A leucine at the end of a short helix sits in the middle of this site on the ICEBs1 excisionase from Bacillota, with glutamates on one side and lysines and greasy helical side chains on the other. The binder is an antibody Fv, and both its chains reach that leucine. Every structure here, and every gain, loss or tie, is a computed estimate, not a measurement.

Target: MNAKTDDVFVRSAELQEMLGVKRTKAFLIIKQLNKELADKGYITIRGRVPRKYFYERLGIVGAKA

Starting design: VH: EVQLVESGGGLVKPGGSLKLSCAASGFTFSDYFMSWVRQTPEKRLEWVATISVSGSSTYYPDSVKGRFTISRDNAKNSLYLQMSSLRSEDTAMYYCAREEFDIPDFTLKFYWGQGTSVTVSS VL: EIVLTQSPALMAASPGEKVTITCSVSLSGSYGFLFWYQQKSETSPKPWIYGTSKRASGVPVRFSGSGSGTSYSLTISSMEAEDAATYYCQQKYGSQWTFGGGTKLEIK

Structure prediction before any mutation:
Amino acid sequence: MNAKTDDVFVRSAELQEMLGVKRTKAFLIIKQLNKELADKGYITIRGRVPRKYFYERLGIVGAKA
Amino acid sequence: EVQLVESGGGLVKPGGSLKLSCAASGFTFSDYFMSWVRQTPEKRLEWVATISVSGSSTYYPDSVKGRFTISRDNAKNSLYLQMSSLRSEDTAMYYCAREEFDIPDFTLKFYWGQGTSVTVSS
Amino acid sequence: EIVLTQSPALMAASPGEKVTITCSVSLSGSYGFLFWYQQKSETSPKPWIYGTSKRASGVPVRFSGSGSGTSYSLTISSMEAEDAATYYCQQKYGSQWTFGGGTKLEIK
């Protein structure tokens, strides 16, 4: 598997493009999602959010296999 | 209340040019990505262009790339679409749209204008 | 490229009937947001369903959206005359917007 960590995580630049928001709002959204994950006991990385969680939280479901 | 009012549509011959405008009010225009979407006489909806908050990034489908240019003037709360090398298949109602991520509902929401009509005919 | 295929293209329903309109996405594993619009003649499309299942303000509770992966639907639990309209699905993938071809729903 040669995917970069970017494929696993959504960062500010991609989130800005996907949601049509400016950078400051993108970071607020990432911070909120990471707080939710941290409250559930997961380890988080500042400035990025797991792609799967981002999609689930927005009501988007990933591909089966 | 968000208001988006398009103008500048009309009748133009194939190969011609036309510039559309969209006047925005009721929100901080410079904070939002803006888009153009069109509806053909066959009622197909088609995305035409998107522009970032500063105007530094623009995005187009292949069908209009190289012929259409989206731009914005944040001081005038205005969005533009410069169309050139127009073809009959560019005939449509053109809508300006604002994209907003709504934090309380945690979802994307789109706001559409009233539309301006473009007819490309010989 | 992502293609949204709506089915059926045209249908009619009597008052009180359950209506289901489908939207298929050509690319499995898409992470785009799915949206529905209602359009009546001579007007612009109106946002109807956001994020696959969330009703826009003022949308009657008889409308619901569902789906995942490549298969999505819009359901009217009990058809009313005012529901006659054309319905479009839409997905946003990155900066790209893609629309379905529409489903024209008529009252019998």
């Amino acid at each position: 598997m040669n995917a970069k960590t970017d494929d696993v995580f959504v960062r500010s630049a991609e989130l800005q493009e996907m949601l049509g928001v400016k950078r400051t709002k993108a970071f607020l959204i990432i911070k909120q999602l990471n707080k939710e994950l941290a409250d559930k006991g997961y380890i988080t990385i500042r400035g990025r959010v797991p792609r799967k969680y981002f999609y689930e939280r927005l009501g988007i479901v990933g591909a089966k296999a | 209340e968000v208001q988006l009012v398009e103008s500048g549509g009309g009748l133009v011959k194939p190969g011609g040019s036309l510039k559309l405008s969209c006047a925005a009010s009721g929100f901080t225009f410079s904070d939002y990505f803006m888009s153009w979407v069109r509806q053909t006489p066959e009622k197909r909806l088609e995305w035409v262009a998107t522009i970032s908050v500063s105007g530094s990034s623009t995005y187009y489908p292949d069908s209009v790339k190289g012929r259409f240019t989206i731009s914005r003037d944040n001081a005038k709360n205005s969005l533009y679409l410069q169309m050139s090398s127009l073809r009959s298949e560019d005939t449509a109602m053109y809508y300006c749209a604002r994209e907003e991520f709504d934090i309380p509902d945690f979802t994307l929401k789109f706001y559409w204008g009233q539309g301006t009509s473009v007819t490309v005919s010989s | 490229e992502i293609v949204l295929t709506q089915s059926p293209a045209l249908m009619a329903a009597s008052p009180g009937e359950k209506v289901t309109i489908t939207c298929s996405v050509s690319l499995s594993g898409s992470y785009g947001f799915l949206f529905w619009y209602q359009q009546k003649s001579e007007t612009s499309p109106k946002p109807w369903i956001y994020g696959t299942s969330k009703r826009a303000s003022g949308v009657p509770v008889r409308f619901s959206g569902s789906g995942s992966g490549t298969s999505y639907s819009l359901t009217i639990s009990s058809m009313e005359a005012e529901d006659a309209a054309t319905y479009y699905c839409q997905q946003k993938y990155g900066s790209q917007w893609t629309f379905g071809g529409g489903t024209k729903l008529e009252i019998k």

H: and L: mark the binder's heavy and light chains, and target residues carry no prefix. Numbering runs sequentially along each chain, not by an antibody scheme. The central leucine, L19, meets H:F101, H:L108 and L:F33. The starting design is the first running best.

Trial 1 pairs H:I103E in CDR-H3 with L:Y31W in CDR-L1. The isoleucine rests against K25 and I29, the tyrosine against Y55. Given these swaps, the model expects essentially unaltered binding, and the running best stays. H:E103 forms a salt bridge with K25 but leaves I29, while L:W31 keeps Y55 and adds A63. H:F101 loses its backbone hydrogen bond to K25, so gains and losses may cancel.

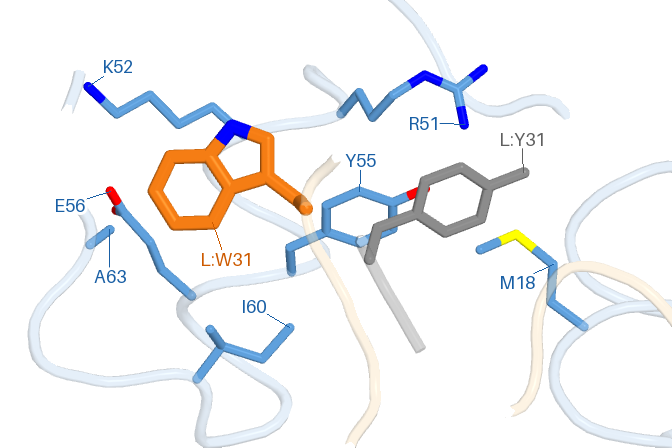
L:Y31W near Y55, I60 and A63, with the old side chain gray, the new one orange and target residues blue. Only one of the repeated predictions is pictured each time, with dashes for its possible hydrogen bonds; the text counts only contacts that most of the models share.

Trial 2 makes H:D31E and H:Y32F in CDR-H1. The aspartate lies against K22 in a salt bridge, and the tyrosine has no steady contact. This binder is predicted to match the running best and does not replace it. H:E31 keeps the salt bridge, though not the close packing, and H:F32 stays off the target. Either acid seems able to serve K22.

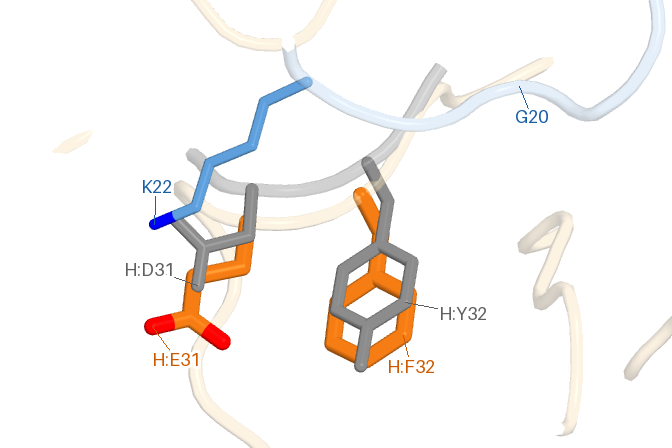
H:D31E and H:Y32F beside G20 and K22.

Trial 3 combines H:L108G, L:Y31L and L:G32V. H:L108, in CDR-H3, covers L19, L:Y31 meets Y55, and L:G32 grazes I60. Placed in the running best, the swaps shift predicted binding unfavorably and are dropped. The model cannot place this variant reliably, so its contacts are unknown. Glycine removes hydrophobic cover from L19, leucine removes a ring, and valine restricts a flexible backbone position. Any of these could matter.

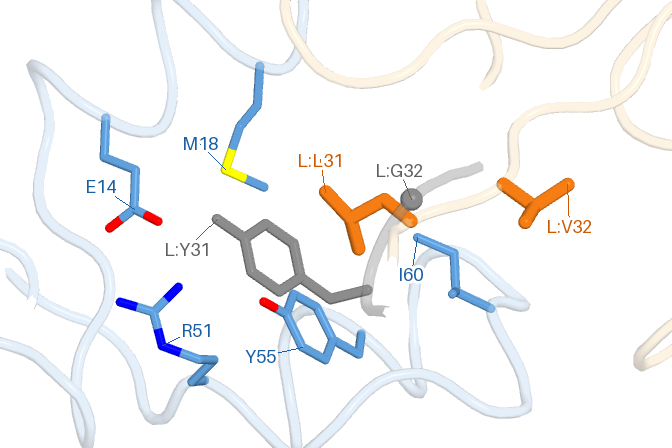
L:Y31L and L:G32V with M18, Y55 and I60.

Trial 4 makes H:F33L in CDR-H1 and H:Y59F in CDR-H2. Both old rings touch E17, and H:F33 also lies over G20. The model expects diminished binding, so neither is kept. No dependable pose emerges. A flat ring may suit the exposed backbone at a glycine better than a branched chain, and the tyrosine hydroxyl may be welcome near a glutamate.

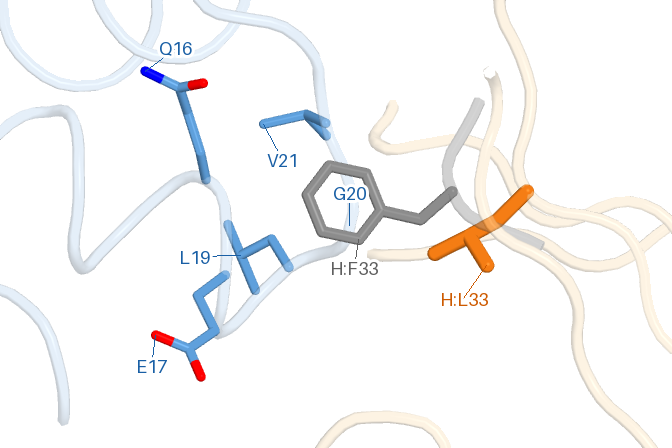
H:F33L beside the stretch from Q16 to V21.

Trial 5 brings H:Y59K, H:F106V and L:G94V. H:Y59 touches E17, H:F106 in CDR-H3 spans I29, L33, R57 and L58, and L:G94 in CDR-L3 brushes E17 and M18. The variant is predicted to underperform the running best and is set aside. Its placement is uncertain. Valine may be too short for the patch that H:F106 covers, and any attraction between the new lysine and E17 fails to rescue the set.

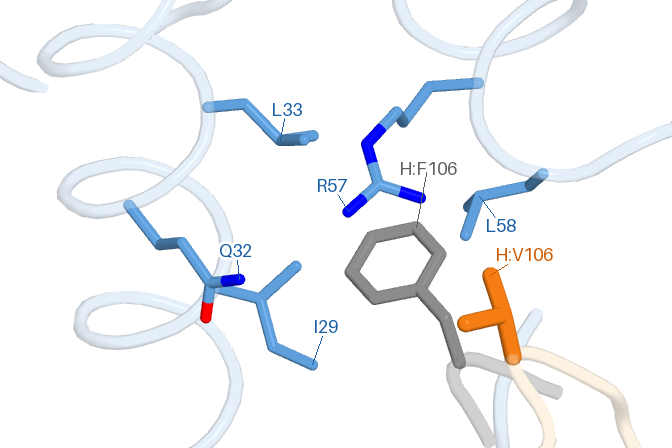
H:F106V facing I29, Q32, L33, R57 and L58.

Trial 6 pairs H:F106N with L:Y31L, replacing the rings that meet the I29 patch and Y55. Together they move computed binding the wrong way, and the running best stands. Again there is no trustworthy pose. A short polar amide is a poor chemical match for that largely greasy patch, but L:Y31L has now appeared in two losing sets and may share the blame.

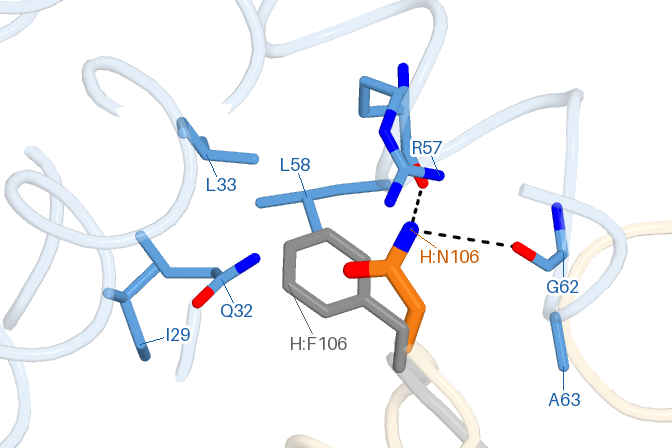
H:F106N among I29, Q32, L33, R57 and L58.

Trial 7 makes H:D31G, H:F33W and H:E99K. H:D31 pairs with K22, H:F33 covers E17 and G20, and H:E99 in CDR-H3 only skims L19 and G20. Given these swaps, the model expects weaker binding, and they are discarded. With no settled pose, the cause is open. The set removes the partner of K22 and puts both a bigger ring and a positive charge near G20, where room may be limited.

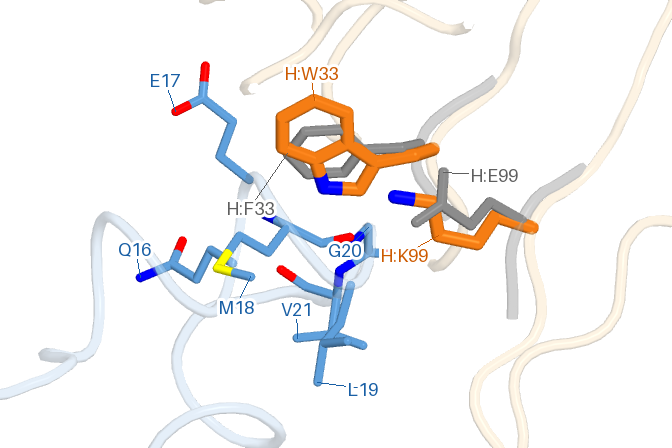
H:F33W and H:E99K near E17, L19 and G20, with the variant laid onto the earlier design's pose.

Trial 8 combines H:D31S with H:Y59F, at the contacts to K22 and E17. This binder is predicted to trail the running best, which stays. The model finds no convincing placement. Serine cannot form the salt bridge, a plausible cost, although H:Y59F also belonged to an earlier losing pair.

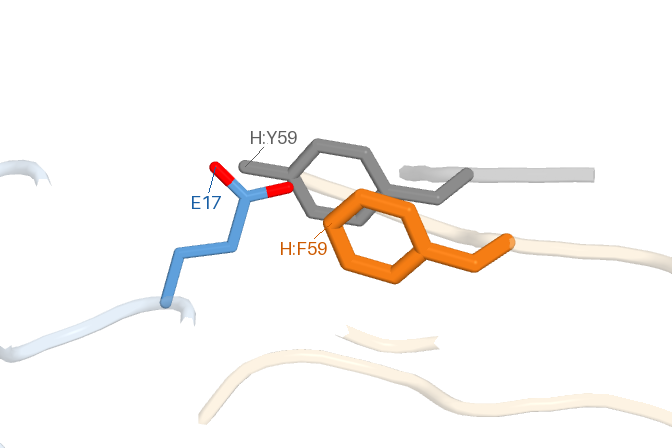
H:Y59F next to E17.

Trial 9 introduces H:D31Y, H:E99I and L:G32K. The old residues give the K22 salt bridge and glancing contacts with L19, G20 and I60. In the running best, these swaps shift modelled binding unfavorably and go no further. The pose is unresolved. K22 again loses its acid, and a long charged chain may fit badly where a glycine approaches I60.

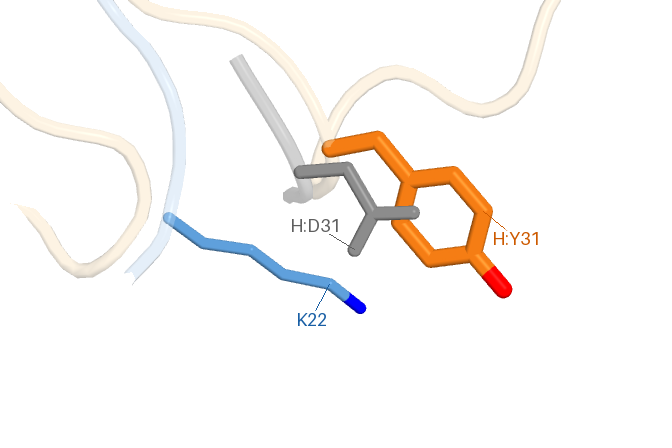
H:D31Y by K22, with the variant laid onto the earlier design's pose.

Trial 10 makes H:D31W, H:Y32R and L:G32L. H:D31 engages K22, H:Y32 has no lasting contact, and L:G32 just reaches I60. The model expects diminished binding, so the starting design remains the running best. No reliable pose is available. Losing an acid and adding an arginine could make CDR-H1 unwelcoming to K22, and leucine may crowd the light-chain loop.

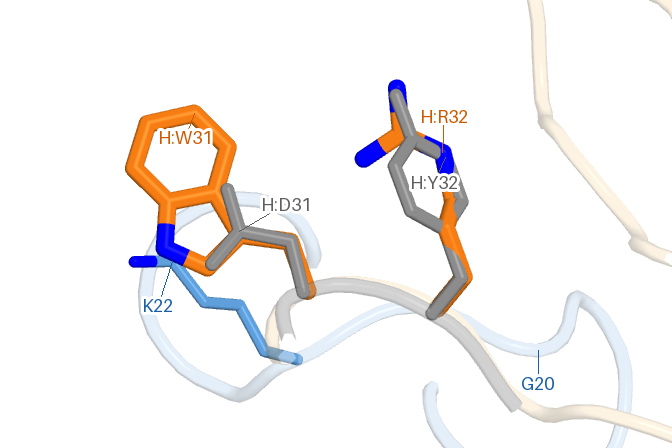
H:D31W and H:Y32R near G20 and K22.

Trial 11 pairs H:F33L with H:F106M. The first phenylalanine covers E17 and G20, the second I29, L33, R57 and L58. The variant is predicted to bind less well than the running best and is dropped. It cannot be placed with confidence. Methionine retains length and hydrophobicity, whereas H:F33L recurs from a losing pair, making it the likelier suspect.

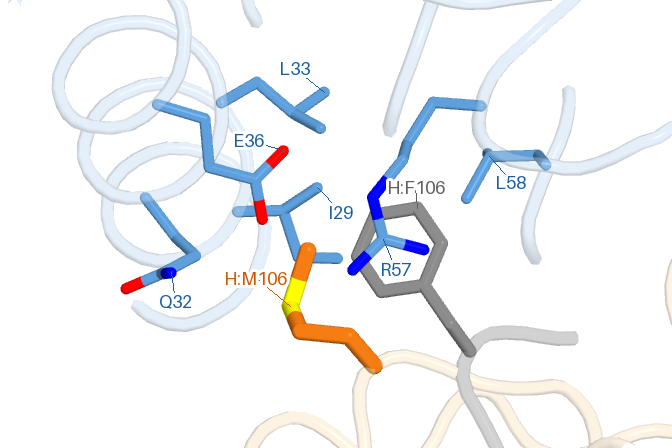
H:F106M beside I29, Q32, L33, R57 and L58.

Trial 12 makes H:E99A, L:Y93H and L:G94Y. H:E99 skims L19 and G20, L:Y93 in CDR-L3 has no steady contact, and L:G94 brushes E17 and M18. The swaps produce a large favorable shift in predicted binding, and all three enter the new running best. L:Y94 hydrogen-bonds to E14 and lies along E14, E17 and M18, while H:A99 and L:H93 add no direct contact. Elsewhere, H:F33 gains Q16 and L:G32 forms a backbone-to-backbone hydrogen bond with V61.

Tyrosine offers a ring for the methionine and a hydroxyl for the glutamate, which the valine tried here lacks. Alanine may also help by removing a charge near L19 without the bulk of lysine or isoleucine. The trial does not separate these effects.

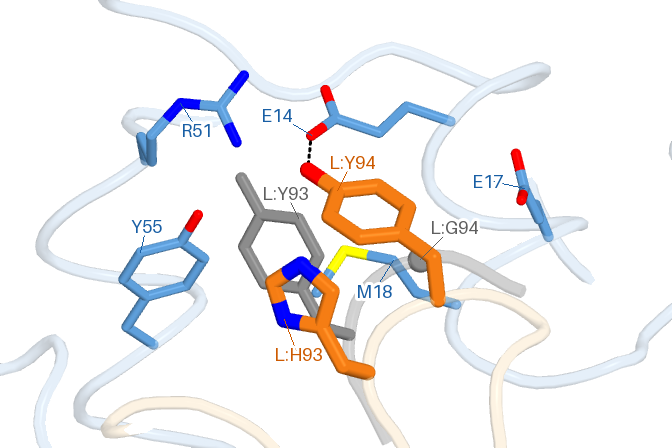
L:G94Y and L:Y93H with E14, E17, M18, R51 and Y55.

Trial 13 combines H:F33T and H:I103Q. H:F33 now covers Q16, E17, G20 and V21 and shares a backbone hydrogen bond with G20, while H:I103 meets K25, L28 and I29. The model expects reduced binding, and neither swap is kept. The binder adopts a different pose, with H:T33 hydrogen-bonded to the M18 backbone and H:Q103 only grazing K25. Lost nonpolar packing is a likely cause, and glutamine lacks the salt bridge that may have compensated with glutamate.

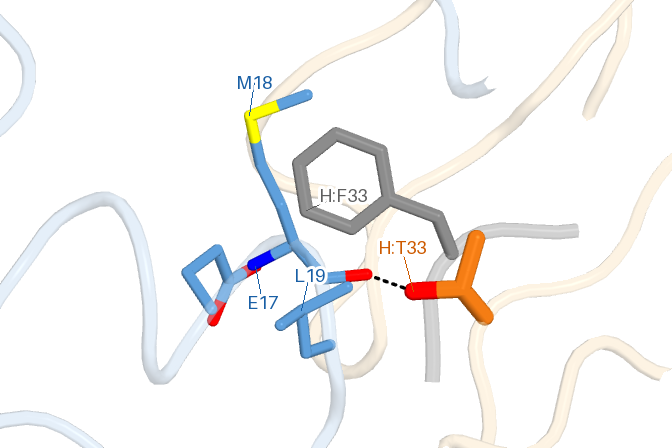
H:F33T near E17, M18 and L19, with the old binder laid onto the new pose.

Trial 14 pairs H:V53S in CDR-H2 with H:F106M. The valine touches K22, and the phenylalanine now meets Q32, L33, R57 and L58. This binder is predicted to outbind the running best and takes its place. Both new residues keep the same partners, so the local contacts do not explain the gain. Farther off, L:Y31 picks up V61 and L:S95 adds a backbone hydrogen bond to E17, hinting at a subtle reseating. Methionine is evidently acceptable in this background, which strengthens the suspicion of H:F33L in trial 11.

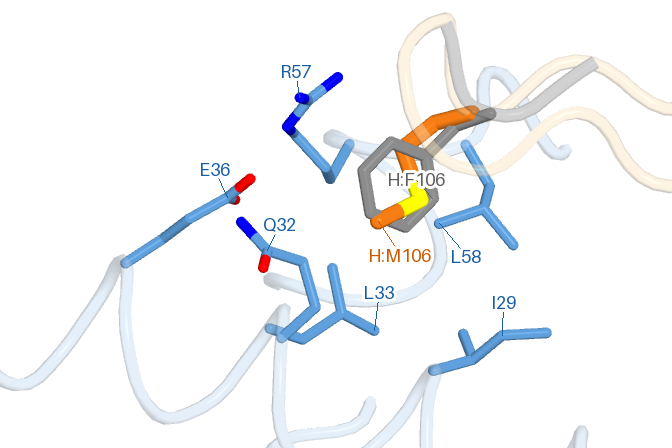
H:F106M against Q32, L33, R57 and L58.

Trial 15 makes L:F33A in CDR-L1 and L:K92V in CDR-L3. The ring touches L19, L58 and I60, and the lysine hydrogen-bonds to the backbone of E17 and M18. These swaps shift predicted binding sharply for the worse and are discarded. L:A33 only skims L58, G59 and I60, and L:V92 has no steady contact. The pose shifts, and although H:I103 gains L28, L:S95 loses its hold on E17. The pair probably empties a hydrophobic contact and removes an amine well suited to the carbonyls at the helix end.

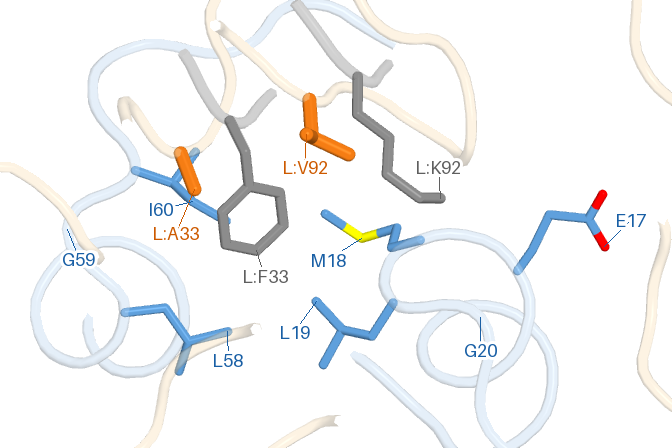
L:F33A and L:K92V with E17, M18, L19, L58 and I60.

Trial 16 combines L:F33L with L:S95T in CDR-L3. L:F33 meets L19, L58 and I60, and L:S95 lies against E17 and hydrogen-bonds to it. Given these swaps, the model expects improved binding, and both join the running best. L:L33 keeps L58 and I60 but leaves L19, and L:T95 touches E17 without the hydrogen bonds. H:Y59 and L:Y94 also lose E17, while H:I103 gains L28 and L:T52 hydrogen-bonds to the G59 backbone. With so many losses, the contacts explain the result only partly. Leucine may let the light chain settle nearer the G59 loop while keeping packing that alanine cannot supply.

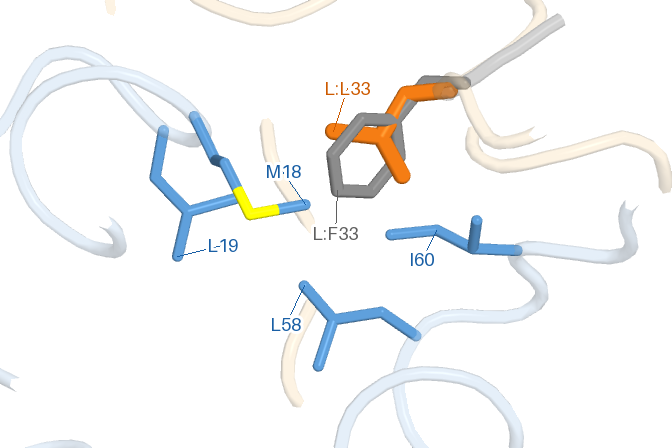
L:F33L near M18, L19, L58 and I60.

Trial 17 makes H:S53W, H:L108F and L:L33K. H:S53 now only grazes K22, H:L108 covers L19, and L:L33 rests on L58 and I60. The variant is predicted to underperform the running best and is not kept. H:W53 spreads over G20, V21 and K22, and H:F108 retains L19, but L:K33 trades its hydrophobic partners for G59. The pose shifts, parting H:F33 from V21, L:S30 from A63 and L:Y31 from Y55. A charge probably suits the L58 and I60 surface poorly, and the larger rings may also displace the binder.

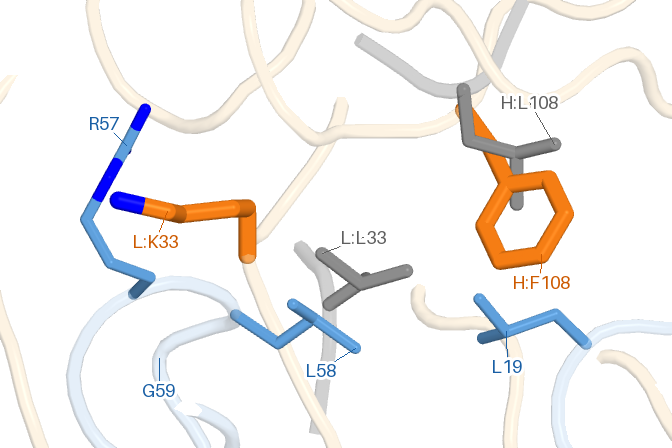
L:L33K and H:L108F with L19, R57, L58 and G59, with the old binder laid onto the new pose.

The best design overall comes from trial 16. It carries H:V53S, H:E99A, H:F106M, L:F33L, L:Y93H, L:G94Y and L:S95T, and is predicted to bind far better than the start, with a confidently modelled interface.

Final design: VH: EVQLVESGGGLVKPGGSLKLSCAASGFTFSDYFMSWVRQTPEKRLEWVATISSSGSSTYYPDSVKGRFTISRDNAKNSLYLQMSSLRSEDTAMYYCARAEFDIPDMTLKFYWGQGTSVTVSS VL: EIVLTQSPALMAASPGEKVTITCSVSLSGSYGLLFWYQQKSETSPKPWIYGTSKRASGVPVRFSGSGSGTSYSLTISSMEAEDAATYYCQQKHYTQWTFGGGTKLEIK

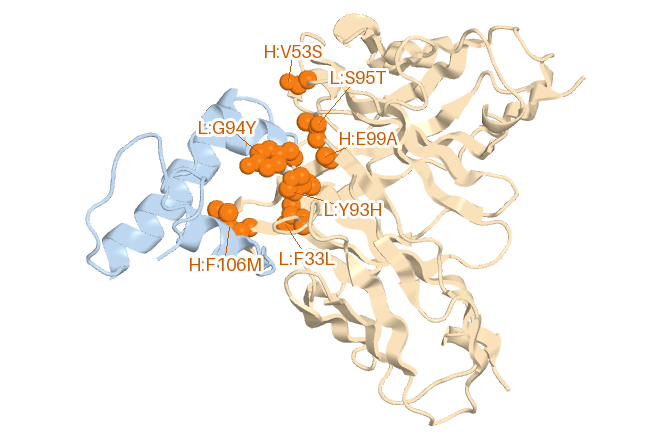
The whole final complex, with the target pale blue, the binder pale orange and side chains that differ from the start as orange spheres.

The predictions favor a hydrophobic center with well-matched polar partners around it, though every preference is inferred from swaps made in groups. H:F101, never varied, and H:L108 cover L19. H:I103 and a long nonpolar side chain at H:106, methionine or phenylalanine, take the surface around I29 and L33. Leucine or phenylalanine at L:33 serves L58 and I60, phenylalanine at H:33 lies over G20, and an aromatic ring at L:31 meets Y55. Among the polar partners, the favored designs have an acid at H:31 for K22, lysine at L:92 for the E17 and M18 backbone, and tyrosine at L:94 for E14 and M18. L:T52 and framework L:Y72 hydrogen-bond to the backbone of the target's tail at G59 and V61.

The predictions argue against short or polar residues at H:106, alanine or lysine at L:33, and giving up the acid at H:31 or the lysine at L:92. Every set that replaces H:F33, H:L108 or H:Y59, or adds a side chain at L:G32, also fares worse in the model. H:99 appears best kept small and uncharged.